Client: My target is a short-chain dehydrogenase/reductase from Ditrysia: MKWIRVVAITGCDSGLGWALAARLAREGLVTVAGMYKGTNTEASKALRALCAHPHILDVTRPESIANFYDYVKCLLEKNPNYRLYALINNAGVMTIADYEVQPPEIFENTINVNLMGPMRMVSTFLPELRKNASEGFKPRIINVASHCGLQPLPGFAPYSGSKAGLLAWTRALRLEHFGTGLSVAAFIPGGFVSISNLMANQKSQEEIILKHLNNEQKPIYETKIKTLNNYLCPNVQAPSFDAMKDENLIETFMKAVLSENPKLQYKVESWRYKFYYTLFKIPFPEIVHLWLIKKFLRFPV

My starting design is an 82-residue minibinder: DIILYYFDTLEEMLSAFGDLDDPELRKKFKKAKKKLRKQRKEYEKNGTPPKNEEEPTKYSKKILRTIHRAIYGDGDDDSDFQ

Predicted structure:
Amino acid sequence: MKWIRVVAITGCDSGLGWALAARLAREGLVTVAGMYKGTNTEASKALRALCAHPHILDVTRPESIANFYDYVKCLLEKNPNYRLYALINNAGVMTIADYEVQPPEIFENTINVNLMGPMRMVSTFLPELRKNASEGFKPRIINVASHCGLQPLPGFAPYSGSKAGLLAWTRALRLEHFGTGLSVAAFIPGGFVSISNLMANQKSQEEIILKHLNNEQKPIYETKIKTLNNYLCPNVQAPSFDAMKDENLIETFMKAVLSENPKLQYKVESWRYKFYYTLFKIPFPEIVHLWLIKKFLRFPV
Amino acid sequence: DIILYYFDTLEEMLSAFGDLDDPELRKKFKKAKKKLRKQRKEYEKNGTPPKNEEEPTKYSKKILRTIHRAIYGDGDDDSDFQ
Repeated sequence: MKWIRVVAITGCDSGLGWALAARLAREGLVTVAGMYKGTNTEASKALRALCAHPHILDVTRPESIANFYDYVKCLLEKNPNYRLYALINNAGVMTIADYEVQPPEIFENTINVNLMGPMRMVSTFLPELRKNASEGFKPRIINVASHCGLQPLPGFAPYSGSKAGLLAWTRALRLEHFGTGLSVAAFIPGGFVSISNLMANQKSQEEIILKHLNNEQKPIYETKIKTLNNYLCPNVQAPSFDAMKDENLIETFMKAVLSENPKLQYKVESWRYKFYYTLFKIPFPEIVHLWLIKKFLRFPV
Repeated sequence: DIILYYFDTLEEMLSAFGDLDDPELRKKFKKAKKKLRKQRKEYEKNGTPPKNEEEPTKYSKKILRTIHRAIYGDGDDDSDFQ
């Protein structure tokens, strides 16, 4: 029987997720794209024009996940030659600020989207993926992680924790399924902060963060927060949903999707990332290690 | 030129920590600095700036191997840099 491969991917409203969903559809994969903002957006309309299947998905809500999976099951039932091939956990959020100034609703949401979201998605999809693996189909789970999961960075504490947890969980899950036909892999995209969907909320969260400061914190943090956000977000307009066009990043992702036996990790690294992340592995004294991290980040005053 | 950036960054690091309160590490850093300066002179004389900043060169690998060997010592397996 000739099978048509069905892929499910989260976080497709803009940026990397939209670009990956668009590429999966153009590759001829039946693509079910999770849309946090709903299916009446320009991003959703563009994906439907590519013959993808946008569907509302909030990875923090179990009922939303169940409805998304029911849609996938319905698609499989209507098309007997369709078979679930991949789950891509791409949904993510990031707030760059000192940990002390991030209110609980921000840092808890970071964990909930970036770590708990993939865990809930996998718990829902895993029985079908495992069944298909046992029948020789070679399905895969691909978790979109970050270099911050490899080396935690100041200003990225909840984000770094969420992505480090994601990487550790990915590796443990891969070991559990070794030899079963189900692959579990990490995709680690680098170097796209300026066009990244992750920056979309940084400016709006500034107001929440500033209002959270008490009288003791305000003289310590207020100028630092404003200066950092002006550096990170010099434009007031968010990029369009289709702004991400990096072909090397997309082609590296497609290696994880199309490889018969995906590797543990697929990294996209600029020369700068490769230089510093190689040095981070060397067991320098902590003061030297901190100097390297500071040089890498180059945060404004 | 990313190769010159590698040399600048590592020479600055080795200079900034030239007085560590660890005599063995101080000696290693001093030797590494001397080797990097020789490699830099060779690159400045004979090297060609890389066209593709996303790909490693023999110079970028050699620079990182020099630091790795300075910390782990000669004779250690450096397969991570192949």

Where do they meet?

Consultant: At a largely hydrophobic stretch of the target, E269 to K295; residues numbered 82 or below are always the binder's. Binder helix 1 lies against W271, F275 and W291, helix 2 meets loop residues F284 and P285, and helix 3 covers T278, L279 and I282. All structures and binding outcomes here are computer predictions, not measurements. Each variant is compared with the best design so far, the reference.

Client: What do Y6M, T9V, E53D and S60G do?

Consultant: Predicted binding is improved, and this becomes the reference. In helix 1, M6 keeps F275 but gives up tyrosine's hydrogen bond to the W271 backbone. V9 puts a methyl in place of a hydroxyl beside F275 and W291, plausibly suiting those rings, and reaches K295. In helix 3, D53 gains a backbone hydrogen bond with W271, which G60 grazes. No edit can be credited alone.

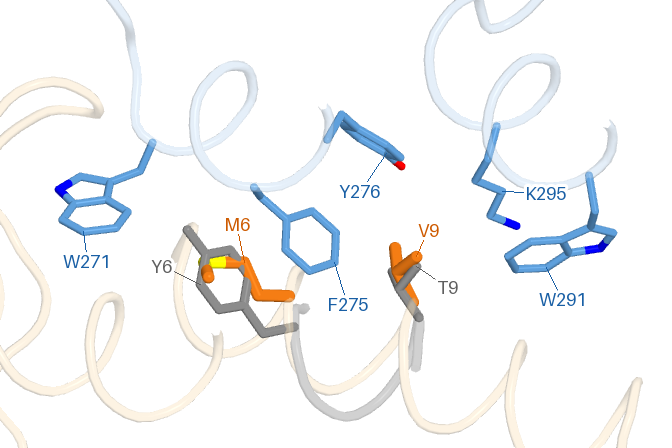
T9V and Y6M near target W271, F275 and W291, with old side chains gray, new ones orange and target residues blue. Only one of the repeated predictions is pictured each time, with dashes for its possible hydrogen bonds; the discussion ignores those that don't recur across predictions.

Client: What about L10M and T57I?

Consultant: The variant ranks worse. M10 still meets F275 and L279, and I57 still meets W271. The cost may lie elsewhere, as hydrogen bonds from E54 to N248 and E55 to W271 disappear.

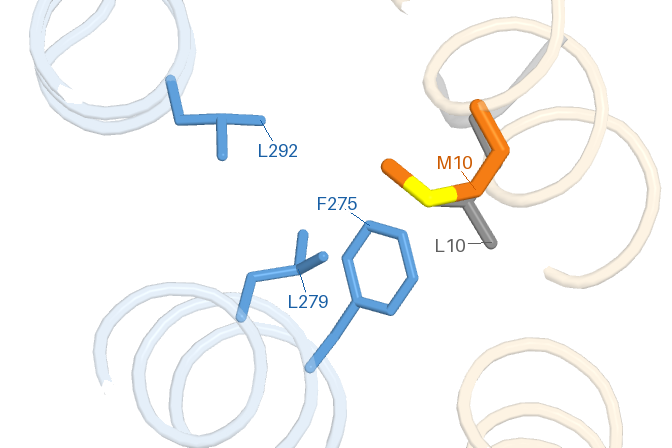
L10M beside target F275, L279 and L292.

Client: And T57I with D53S?

Consultant: Predicted binding is reduced. S53 loses aspartate's contact with S270 and the backbone bond to W271, while I57 leaves W271 and only brushes K274. Helix 3 seems less well anchored.

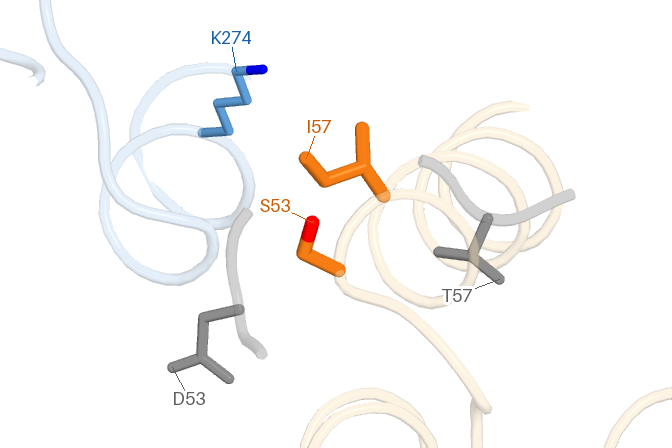
D53S and T57I near target K274, with the old binder laid onto the new pose.

Client: How do E12M, L25F, P56V and G60L fare?

Consultant: They rank far worse, and the binder cannot be placed reliably. Methionine cannot keep E12's salt bridge to K295, and leucine at 60 might crowd W271, but the cause is uncertain.

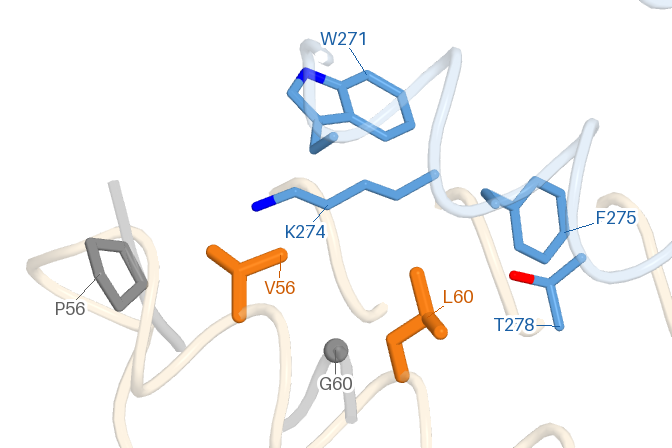
G60L and P56V near target W271, K274, F275 and T278.

Client: What of M6L, M13F, E54L and P56A?

Consultant: These are computed to be strongly unfavorable, with no dependable structure. In the reference, M13 nestles among F284, V288, W291 and L292, where a rigid ring may fit less well than a flexible chain.

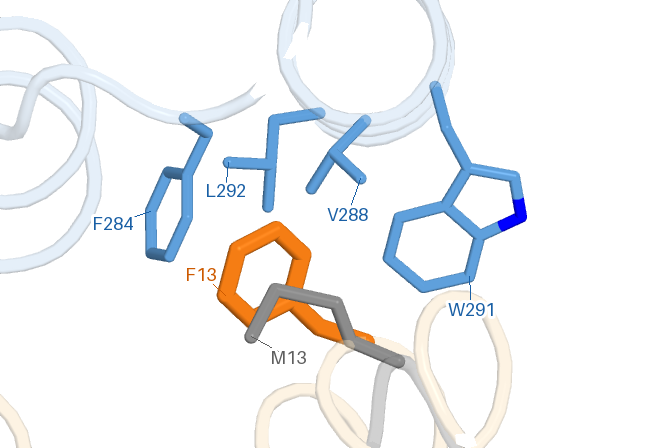
M13F among target F284, V288, W291 and L292, with the variant laid onto the reference pose.

Client: And L10I with Y72R?

Consultant: Predicted binding is essentially unchanged, so the reference stays. I10 keeps F275 but loses L279. R72, in helix 3, preserves tyrosine's contact with P283 and hydrogen bond to the K281 backbone. It lets go of I282, which H68 picks up, perhaps compensating.

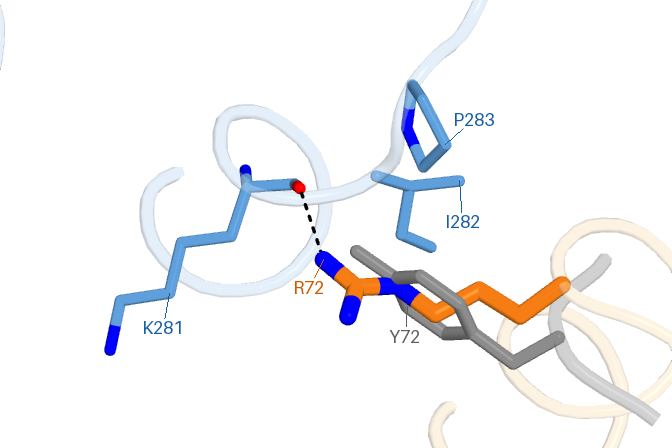
Y72R beside target K281, I282 and P283.

Client: What happens with L10Y, F17Y, G60L and K61E?

Consultant: They are predicted to weaken binding greatly, and the new contacts are unresolved. L10 and F17 occupy nonpolar sites, the latter against I287, V288 and W291, where tyrosine's hydroxyl could lack a partner.

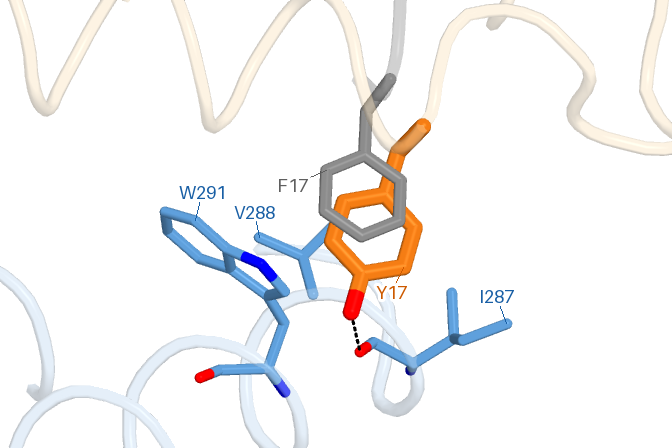
F17Y beside target I287, V288 and W291.

Client: How about F17M and Y72F?

Consultant: That pair ranks far worse. M17 keeps V288 and gains F284, but loses I287 and W291. F72 retains P283 while losing I282 and, lacking a hydroxyl, the bond to K281. Either edit could be responsible.

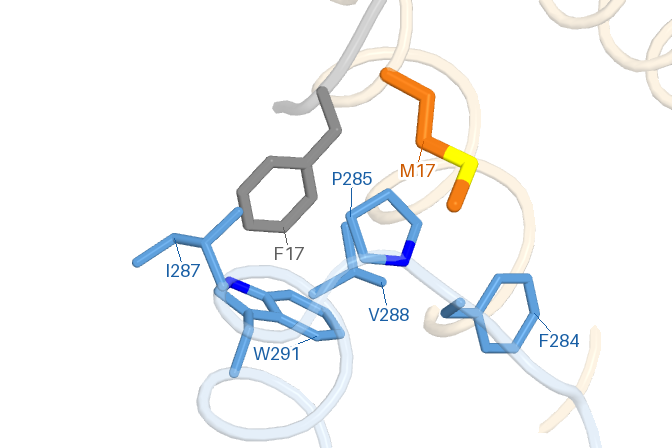
F17M near target F284, I287, V288 and W291.

Client: And E12G, L25R, E55Q and L64Q?

Consultant: Predicted binding is sharply reduced, with no trustworthy arrangement of the complex. Glycine removes the charge that pairs with K295 and may loosen helix 1. Polar side chains also replace the leucines facing P285 and F275, probably a poor match.

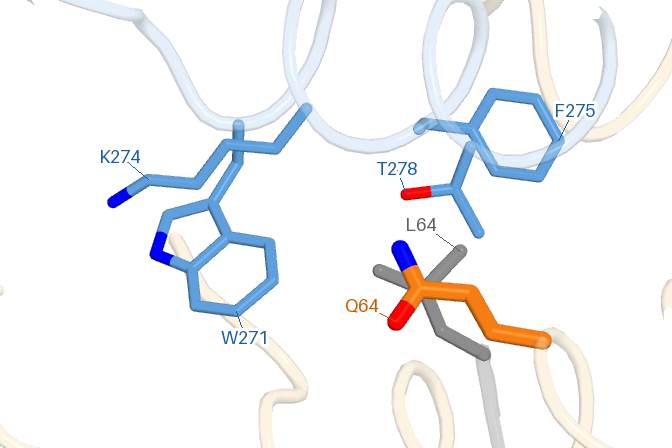
L64Q near target W271, F275 and T278, with the variant laid onto the reference pose.

Client: What do I2P and L64I do?

Consultant: They are predicted to be beneficial, and both enter the reference. I64 trades W271 for L279 while keeping F275 and T278. P2, at the start of helix 1 where proline is easily tolerated, keeps W271 but loses R272. Y5, M6 and P56 settle against W271, so better packing may outweigh the hydrogen bonds lost by D53 and E54.

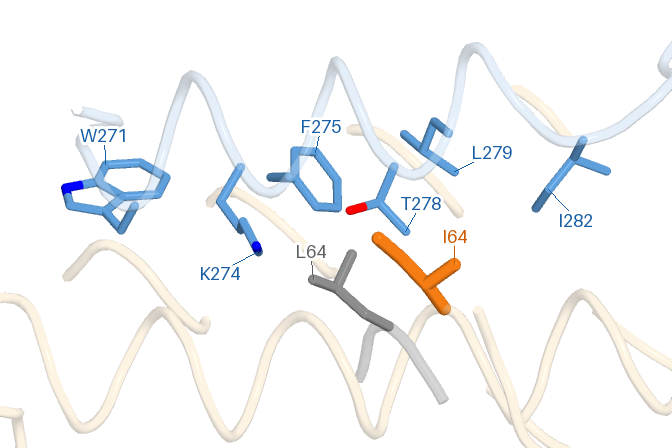
L64I near target W271, F275, T278 and L279.

Client: What about P56A and F81L?

Consultant: The variant ranks better and becomes the reference. A56 touches W271 as proline did, and may suit helix 3 better. L81, in helix 4, keeps T278 and adds I282, extending the hydrophobic contact. Their contributions cannot be separated.

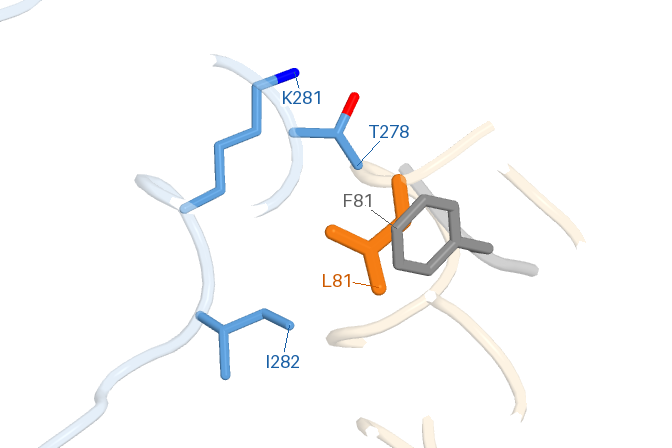
F81L beside target T278, K281 and I282.

Client: And P2Y, Y5L, E12M and F17W?

Consultant: Together they are predicted to be highly deleterious, leaving the binder's position uncertain. The new side chains cannot reproduce Y5's hydrogen bond to Y276 or E12's salt bridge, and tryptophan may be too large at 17.

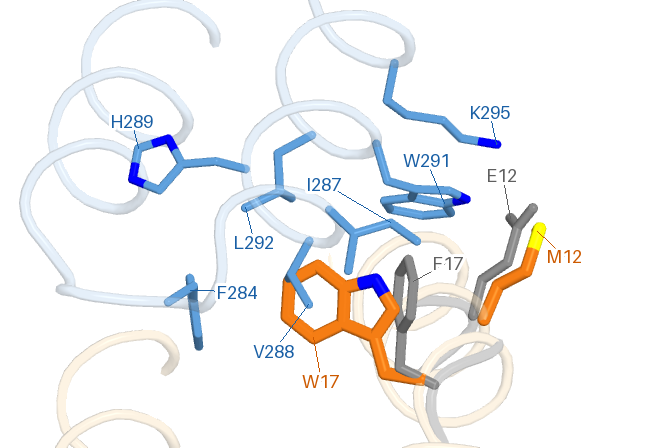
F17W and E12M near target I287, V288, W291 and K295, with the variant laid onto the reference pose.

Client: How do P2I, M6F, Y72V and L81E fare?

Consultant: They rank far worse, and no reliable complex emerges. Valine cannot make Y72's hydrogen bond, now to the P283 backbone, and glutamate brings charge where L81 meets I282. Both are plausible costs.

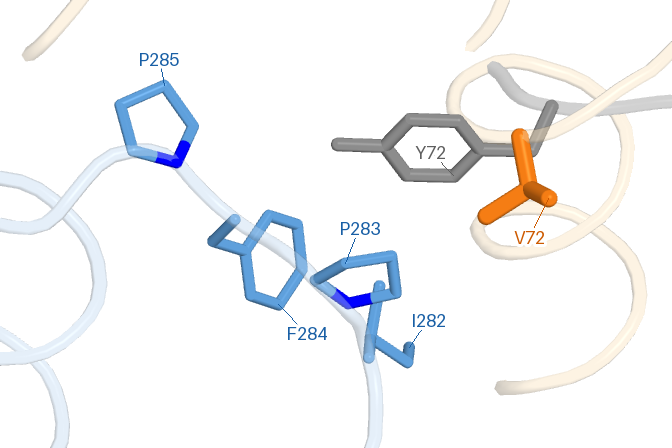
Y72V beside target I282, P283, F284 and P285.

Client: What of G18K and Q82N?

Consultant: They are predicted to be roughly neutral and are not kept. Both lie in binder loops. Position 18 makes no lasting target contact either way, and N82 gains a backbone hydrogen bond to K274 without evident benefit.

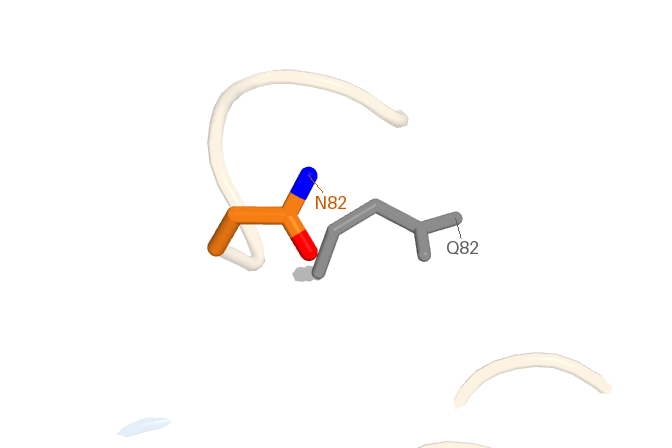
Q82N, with no target residue close enough to be drawn.

Client: And P2R with L10F?

Consultant: Predicted binding is greatly reduced. R2 still meets W271, and F10 still meets F275 and L279, so their own contacts explain little. However, V9 loses W291 and F29 loses F284, suggesting that added bulk may displace other parts of the binder.

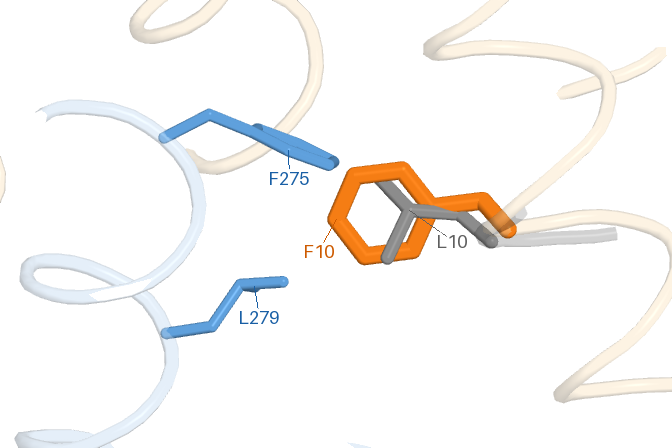
L10F beside target F275 and L279.

Client: What happens with D19N, I64L, Y72F and D80I?

Consultant: This set is computed to be very unfavorable. N19 stays off the target, L64 keeps isoleucine's partners, and I80 leans more fully on K281. F72 loses the hydrogen bond to P283 and L81 slips off T278, either of which may contribute.

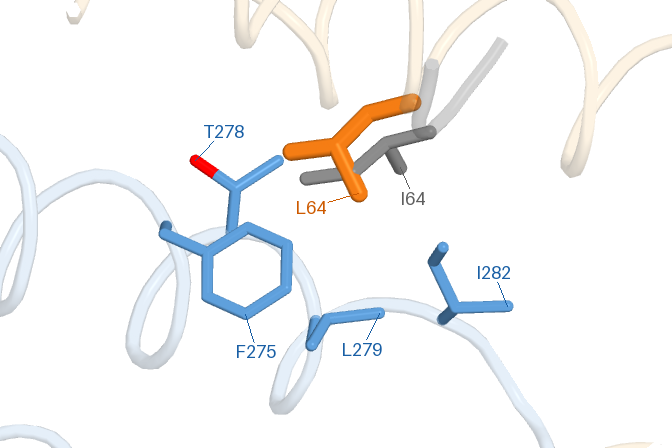
I64L near target F275, T278, L279 and I282.

Client: How about M6Y, M13L, I64L and L81F?

Consultant: The variant ranks far worse. Positions 6, 64 and 81 return to their starting residues without changing partners, while L13 loses methionine's reach to F284. That may matter, though the contacts hardly explain so large a drop.

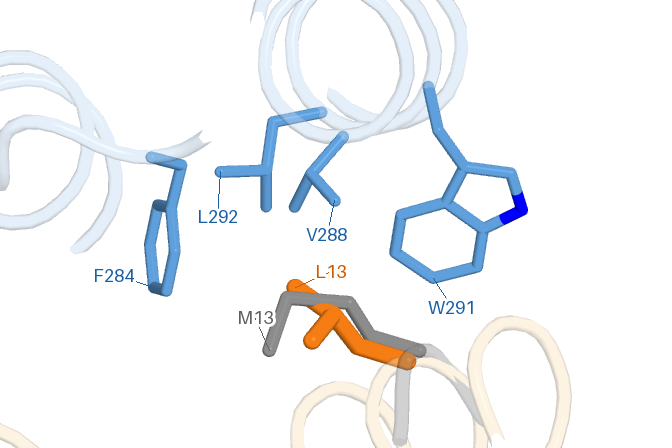
M13L among target F284, V288, W291 and L292.

Client: Which design is best overall?

Consultant: The one carrying I2P, Y6M, T9V, E53D, P56A, S60G, L64I and F81L. It ranks far better than the start, with a confidently predicted interface: DPILYMFDVLEEMLSAFGDLDDPELRKKFKKAKKKLRKQRKEYEKNGTPPKNDEEATKYGKKIIRTIHRAIYGDGDDDSDLQ

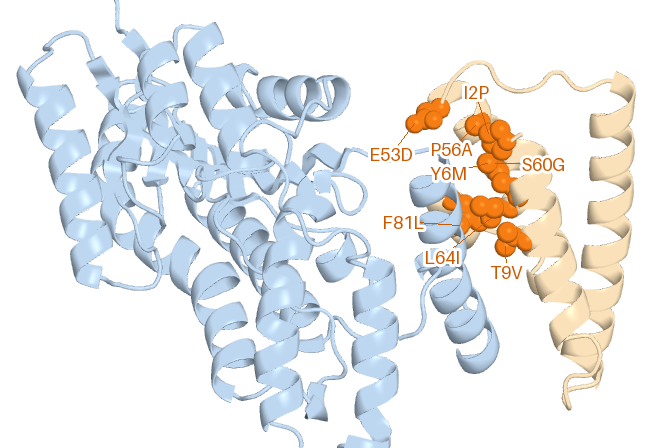
The final complex, with the target pale blue, the binder pale orange and side chains that differ from the start as orange spheres.

Client: So what does this target want from a binder?

Consultant: The predictions favor close hydrophobic packing. Moderately sized side chains at binder positions 6, 9, 10 and 64 surround target F275, compact P2 and A56 sit against W271, and L81 spans T278 and I282. Flexible M13 and aromatic F17 cover V288 and W291, while L25 and F29 meet the target's loop. Polar contacts frame this core: Y5 bonds to Y276, acidic E12 pairs with K295, and a long hydrogen-bond donor at 72 reaches the loop's backbone.

They disfavor variants with rings at 10, leucine at 60, polar residues at 64 or 81, no donor at 72, or replacements for E12, M13 or F17. Because every edit comes with others, these preferences are inferences from combinations.